# Editing a minibinder against Flavobacterium immunity protein 50

The target was immunity protein 50 of a polymorphic toxin system from Flavobacterium.

Target sequence: MTEKLIENYQDFGDALILNVEYKSNIDLSNNTFKSGISEVILIISCFNRLKENTREIIKIKFSDIEDFRFVKYDRMIMDTYIGKENEFYLIDFDPIISTDKNENWINKKNSNSELSIKFKNLHYEKIE

Starting binder sequence: RERLRALIRRMEREFAGNPDLSPEFRKALFDRLYRQLDQVDAGVSDSKVLELIEYGILRFMRNYGDLVSDRTARRADELFAEFQ

In silico complex, binder last:
Amino acid sequence: MTEKLIENYQDFGDALILNVEYKSNIDLSNNTFKSGISEVILIISCFNRLKENTREIIKIKFSDIEDFRFVKYDRMIMDTYIGKENEFYLIDFDPIISTDKNENWINKKNSNSELSIKFKNLHYEKIE
Amino acid sequence: RERLRALIRRMEREFAGNPDLSPEFRKALFDRLYRQLDQVDAGVSDSKVLELIEYGILRFMRNYGDLVSDRTARRADELFAEFQ
């Protein structure tokens, strides 16, 4: 699912985040300290690169959140870093934009990112 | 890098009087460009940064500028050519 997301929307350039939600899914009914499967949900207006940059509104649900950083992110997305670290993916909507030794564009994760999510799985769907 | 910032400032001044561009559209465009310039690693060459800025303007105008006049697009290209 992550690969399909990248194939369609790539860097999420010029996208706008419409909604951000975090759910811990802590279950109080069982008197347990352990939380359920945590989730982050993004609603994003973005452009589908495989459909001639047609504007779409998509809902992305990230599951099994290892880390989530959100510091007031109400600006346009310019680029995105995505990588895999052991069993987790990291997506960073505020990457450092750089080049490799062959002058190919590469993105690097940003320790000061204002929106980043470390997760095990994602699902997405077009909602408009 | 300072030369590229001066180019963006010159474009901003020139586009301030452009009747094809609303104040809101201009603000969104130039806020994006200044931020993009600030997020590029210091080791990236000025020629690569110029590529990124030019691509960013053209993409932004395609995505949000339904009918950008040919004159406006041509003027942006002229300003980039002067930078070289």

All structures and outcomes described here were computed, and none was measured.

## The binder's loop and helix 3

Step 1 combined p.Asp41Glu and p.Leu67Glu. The binder's loop residue Asp41 lay against target Ile96, hydrogen-bonded to Ser98 and the Ile97 backbone, and formed a salt bridge with Lys108; binder Leu67, in helix 3, had no steady partner. Predicted binding was essentially unchanged, and the starting design remained the incumbent. Glu41 reproduced the aspartate's contacts and Glu67 made none, suggesting that the loop accommodated either acid.

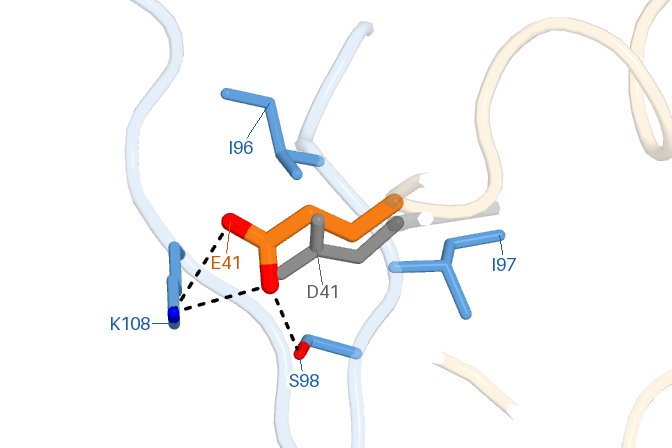
The p.Asp41Glu edit (old side chain gray, new orange) with target Ile96, Ile97, Ser98 and Lys108 (blue). Each close-up shows one of several predicted models, with close polar atoms joined by dashes; the discussion ignores those that don't recur across predictions.

Step 2 repeated both edits and added p.Asn63Asp in helix 3, where Asn63 hydrogen-bonded to target Asp14 and rested on Phe47. This design was predicted to bind more tightly, and all three edits were kept. Comparison with step 1 pointed to Asp63, whose new salt bridge with target Arg49 apparently outweighed the nearby negative charge of Asp14.

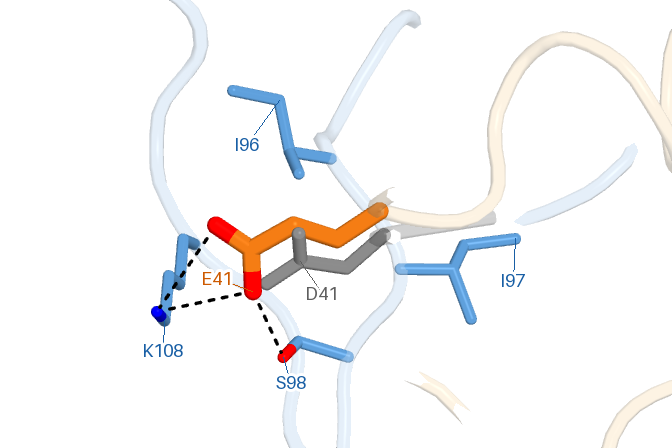
The p.Asp41Glu edit of step 2 beside target Ile96, Ile97, Ser98 and Lys108.

## The target surface from Asp14 to Ile97

In step 3, p.Gln39Asn accompanied p.Ile57Val. Gln39, at the end of helix 2, touched target Met78 and hydrogen-bonded to Asp94 and the Ile97 backbone; binder Ile57 lay outside the interface. Predicted binding was much stronger, and both edits entered the incumbent. Asn39 retained those contacts, met target Ile96 and hydrogen-bonded to the Pro95 backbone, while binder Ala28 and Leu29 engaged the target's Arg75–Met76 segment. The shorter amide may have let helix 2 settle closer, although an indirect contribution from Val57 could not be excluded.

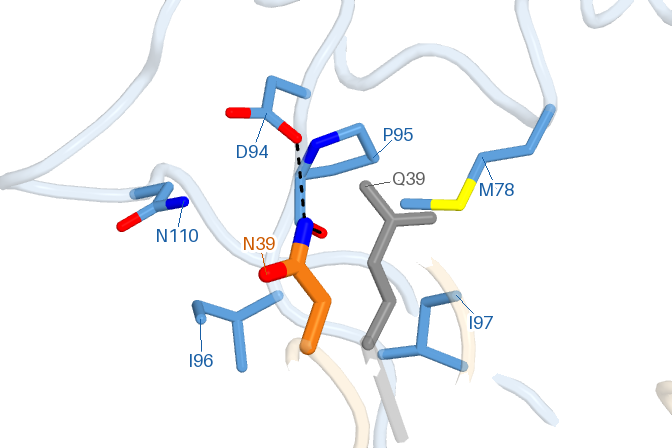
The p.Gln39Asn edit among target Met78, Asp94, Pro95, Ile96 and Ile97.

Step 4 introduced p.Leu29Ser and p.Arg59Leu. Leu29 touched target Met76, and Arg59, in helix 3, formed salt bridges with target Asp11 and Asp14. The prediction hardly moved, so neither edit was retained. Ser29 still met Met76, and Leu59 lay against target Gly13 and Asp14. Either the bridges contributed little overall, or new contacts from binder Asp31 and Arg32 compensated.

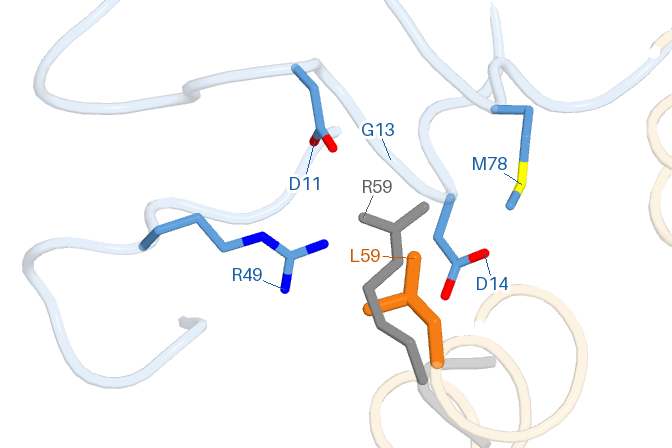
The p.Arg59Leu edit near target Asp11, Gly13, Asp14, Arg49 and Met78.

Step 5 paired p.Phe30Ala with the reversion p.Asp63Asn. Phe30, in helix 2, had no lasting target contact, whereas Asp63 engaged target Phe47 and Arg49. Predicted binding was far weaker, and the incumbent stood. The variant could not be placed reliably on the target. Removing the phenylalanine may have loosened the binder's fold, compounding the loss of a salt bridge, but the effects were not separated.

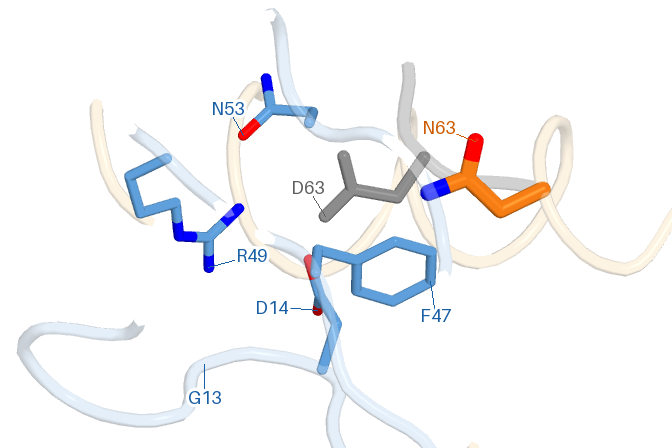
The site of p.Asp63Asn with target Asp14, Phe47 and Arg49.

Step 6 tested p.Gln36Phe and p.Glu41Trp. Gln36, in helix 2, touched target Met78, while Glu41 held the Ile96–Ser98 strand and Lys108 of the target. Modelled binding stayed level, and the edits were dropped. Phe36 additionally reached target Ile97; Trp41 kept the backbone bond to Ile97 but lost the glutamate's polar side-chain contacts. Added hydrophobic packing may have balanced that loss.

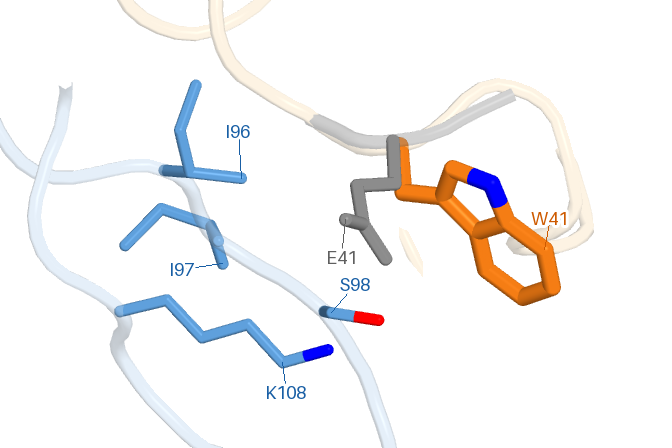
The p.Glu41Trp edit beside target Ile96, Ile97, Ser98 and Lys108.

Step 7 made p.Phe25Tyr and p.Asn39Gln, both in helix 2. Phe25 rested on target Leu16, and Asn39 hydrogen-bonded to target Asp94, Pro95 and Ile97. The variant was predicted to bind more weakly and was discarded. Tyr25 had no steady partner, Gln39 lost the Pro95 bond and Ile96 contact, and binder Ala28 and Leu29 disengaged. This reversal of step 3 supported a preference for the shorter amide, though the tyrosine might also have mattered.

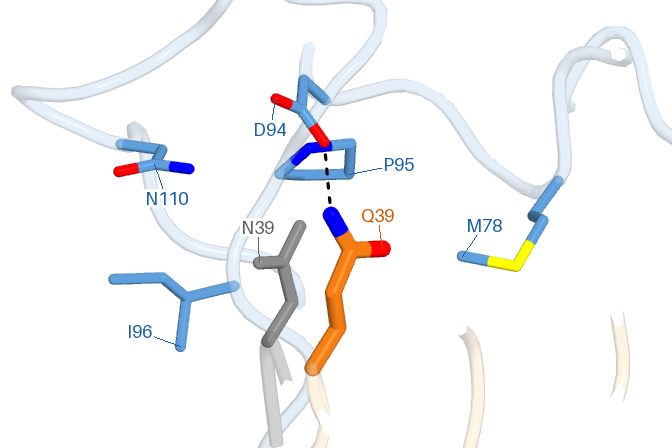
The p.Asn39Gln edit among target Met78, Asp94, Pro95 and Ile96.

Step 8 combined p.Arg32Tyr with p.Glu41Trp. Arg32, midway along helix 2, bridged to target Asp14 and lay across Met76, Ile77 and Met78; Glu41 held the target strand and Lys108. Predicted binding weakened sharply, leaving the incumbent in place. Tyr32 hydrogen-bonded to Asp14, but binder Ala28 and Leu29 lost contact, Trp41 moved to target Trp105, and binder Val40 took over the backbone bond to target Ile97. Since Trp41 had been tolerated in step 6, the rigid ring at position 32, alone or with the tryptophan, probably displaced the binder.

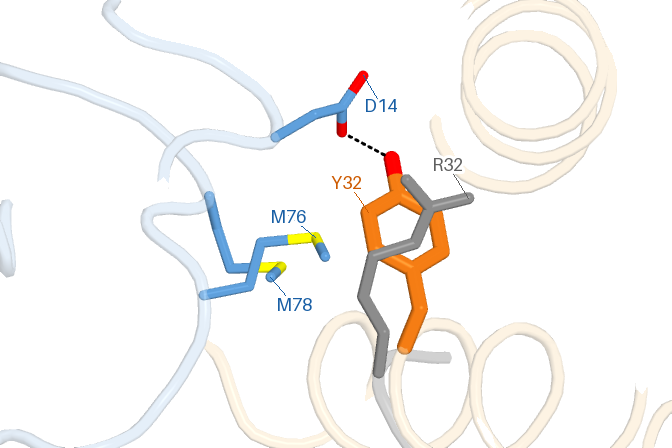
The p.Arg32Tyr edit with target Asp14, Met76 and Met78, the old binder superimposed on the new pose.

Step 9 brought p.Asn39Arg and p.Val44Leu. Asn39 sat between target Met78 and the Asp94–Ile97 stretch, and loop residue Val44 touched target Ser98, Thr99 and Trp105. The result was weaker predicted binding, and neither edit survived. Leu44 kept the valine's partners. Arg39 formed a salt bridge with Asp94 but lost the Pro95 bond, and binder Ala28 and Leu29 again came away. A longer side chain at position 39 seemed to unseat the helix despite its complementary charge.

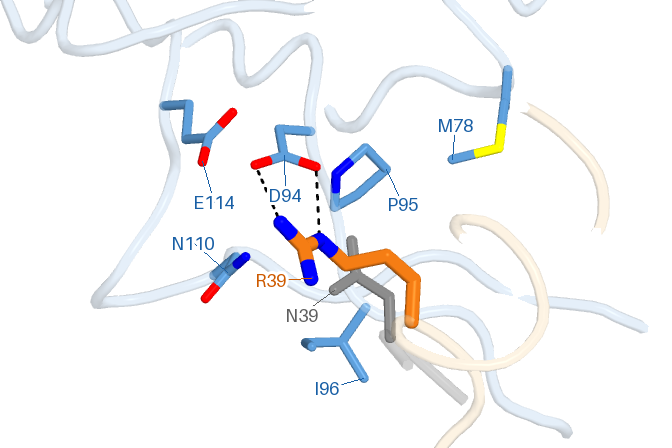
The p.Asn39Arg edit near target Met78, Asp94, Pro95, Ile96 and Glu114.

In step 10, p.Val44Ile was joined by p.Phe60Arg. Val44 lay against target Ser98, Thr99 and Trp105, and Phe60, in helix 3, against target Met76. The design was predicted to bind much more weakly and was rejected. No dependable bound structure emerged, so contacts offered no explanation. Placing a charge against hydrophobic Met76 was a plausible cause, though not an isolated one.

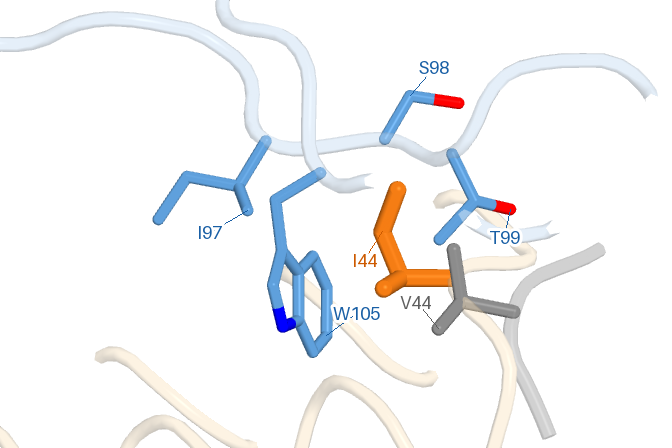
The p.Val44Ile edit, superimposed on the earlier design's pose, with target Ile97, Ser98, Thr99 and Trp105.

## The target's Met76 loop and Trp105 edge

Step 11 introduced p.Arg32Gly and p.Ala42Pro. Arg32 paired with target Asp14 and covered Met76 to Met78, while the binder's loop residue Ala42 had no regular partner. Predicted binding was stronger, and the variant became the incumbent. Gly32 only grazed the target and Pro42 stayed clear of it, but binder Leu33 now met target Met78, and binder Arg59 and Asp63 pressed against Asp14. Removing bulk may have allowed a closer fit, and proline may have stiffened the loop; neither was tested alone.

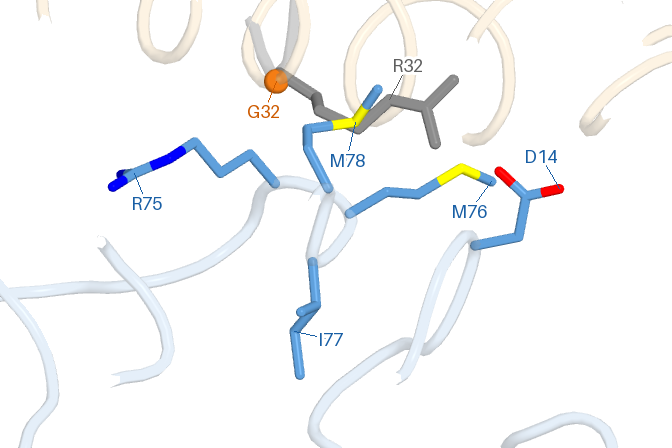
The p.Arg32Gly edit facing target Asp14, Arg75, Met76, Ile77 and Met78.

Step 12 comprised p.Leu33Glu, p.Leu52Tyr and p.Arg59Met. Leu33 touched target Met78, Leu52 in helix 3 touched target Trp105, and Arg59 bonded to target Asp11, Asp14 and the Met78 backbone. Binding was predicted to be weaker, so the incumbent was retained. Tyr52 gained a hydrogen bond to target Asp79, but Met59 merely brushed Asp14, and Glu33 put a charge against Met78. Because losing Arg59 had been tolerated in step 4, the glutamate was a reasonable, unproven suspect.

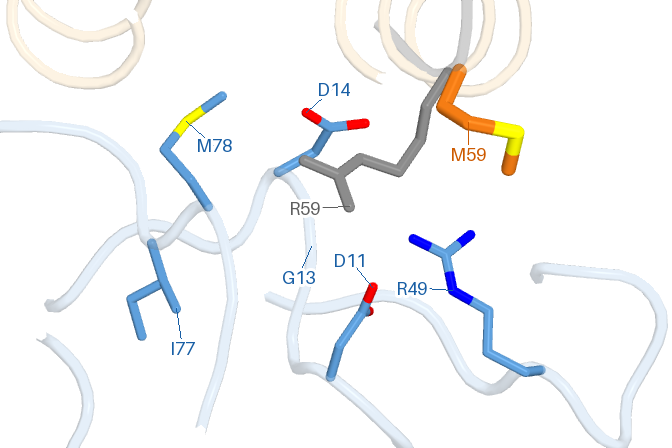
The p.Arg59Met edit near target Asp11, Gly13, Asp14, Arg49 and Met78.

Step 13 tried p.Ala28Val and p.Glu51Asp. Ala28 touched target Arg75 and shared a backbone hydrogen bond with Met76; Glu51, in helix 3, skimmed target Trp105. With no clear change in predicted binding, both edits were set aside. Val28 preserved the bond and added packing against Met76, while binder Leu29 lost its own and Asp51 made no contact. Packing appeared to have been redistributed without net gain.

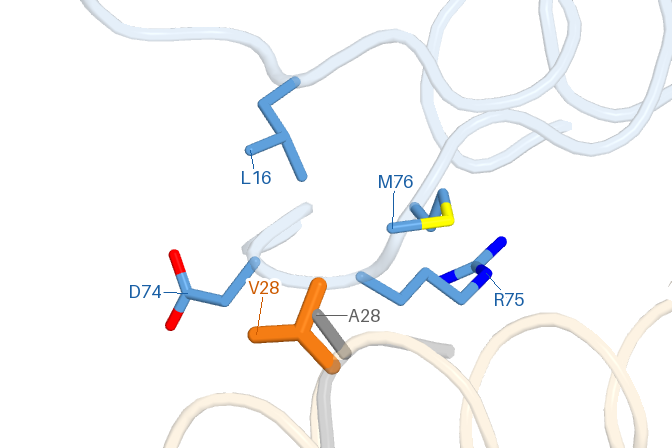
The p.Ala28Val edit beside target Leu16, Asp74, Arg75 and Met76.

Step 14 made p.Phe25Leu, p.Asp31Asn and p.Leu52Ile, at residues that touched target Leu16, Arg75 and Trp105, respectively. Predicted affinity was comparable, and the incumbent stayed. Leu25 and Asn31 made only marginal contacts, and Ile52 still met Trp105. Binder Val44 and Lys48 lost their packing against that tryptophan, perhaps offset by gains such as the return of the bond from binder Asn39 to target Pro95, absent since step 11.

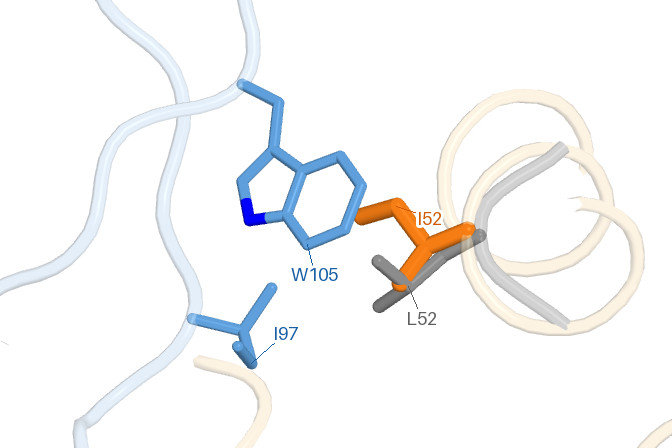
The p.Leu52Ile edit with target Ile97 and Trp105.

Step 15 combined p.Glu41Arg and p.Lys48Gln. Glu41 was paired with target Lys108, while Lys48, in helix 3, touched target Trp105 and hydrogen-bonded to the Glu103 backbone. The variant was predicted to bind about equally well and was not adopted. Arg41 kept the backbone bond to target Ile97 despite facing a like charge, and Gln48 kept both partners. Backbone pairing therefore seemed more important than charge at position 41.

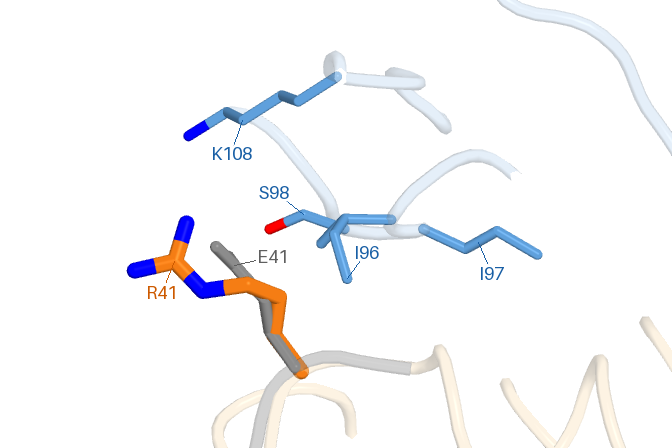
The p.Glu41Arg edit beside target Ile96, Ile97, Ser98 and Lys108.

## The surface around target Leu16

Step 16 joined p.Ala28Gln, p.Asp31Glu and p.Asp63Asn. Ala28 and Asp31 both touched target Arg75, and Asp63 bridged to target Arg49. Predicted binding remained similar, and the incumbent was unchanged. Asn63 exchanged the bridge for a hydrogen bond to target Asp14, Glu31 still met Arg75, and Gln28 reached target Leu16 and added a bond to the Met76 backbone. These gains may have covered the lost bridge, and the result cast more suspicion on p.Phe30Ala in step 5.

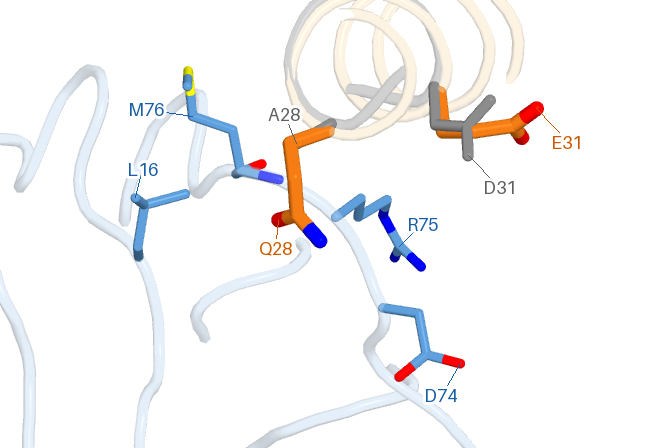
The p.Ala28Gln and p.Asp31Glu edits with target Leu16, Asp74, Arg75 and Met76.

Step 17 paired p.Phe25Leu with p.Tyr55Gly. Phe25 lay on target Leu16, and Tyr55, in helix 3, scarcely reached target Asp11. Computed binding was much the same, and the edits were not kept. Leu25 lightly touched target Leu16 and Met76, and Gly55 had no steady contact, suggesting that neither aromatic ring was essential.

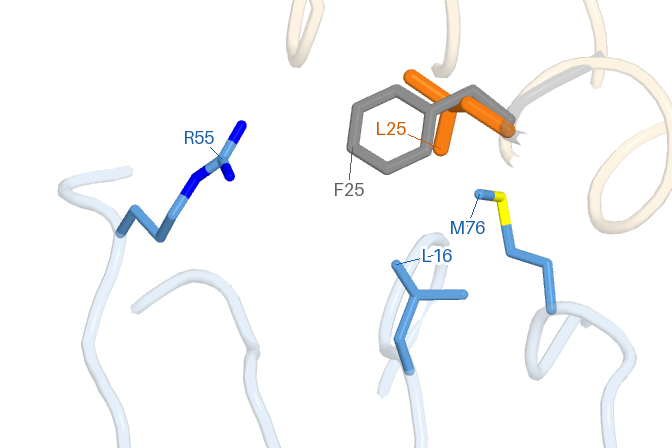
The p.Phe25Leu edit near target Leu16, Arg55 and Met76.

## The interface as a whole

The best design was that of step 11, predicted to bind far more tightly than the start. It carried p.Arg32Gly, p.Gln39Asn, p.Asp41Glu, p.Ala42Pro, p.Ile57Val, p.Asn63Asp and p.Leu67Glu.

Final binder sequence: RERLRALIRRMEREFAGNPDLSPEFRKALFDGLYRQLDNVEPGVSDSKVLELIEYGVLRFMRDYGDEVSDRTARRADELFAEFQ

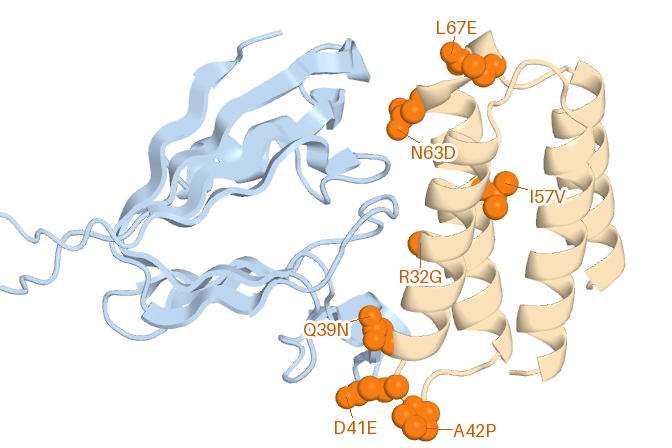
The final complex, with the target pale blue, the binder pale orange and side chains that differ from the start as orange spheres.

The predictions favored a binder whose helix 2 lay close along the target's Arg75–Met78 loop, secured by backbone hydrogen bonds from binder position 28 to target Met76 and from positions 39 and 41 to target Ile97. Asparagine suited position 39, and glycine at 32 was favored in company with proline at 42. Hydrophobic binder residues covered the target's methionines from positions 33 and 60, and its Trp105 from 44 and 52. Aspartate at 63 complemented target Arg49, while binder Tyr64, never varied, spanned target Asp14, Phe47 and Met76. Binder positions 25, 28, 31, 41 and 48 were more permissive, and even the salt bridges of Arg59 could be traded away.

The changes to avoid, inferred from combined edits, were longer side chains at binder position 39, an aromatic ring at 32, charges at 33 or 60, and removal of the phenylalanine at 30. Overall, the predictions favored close fit and preserved backbone pairing over the accumulation of salt bridges.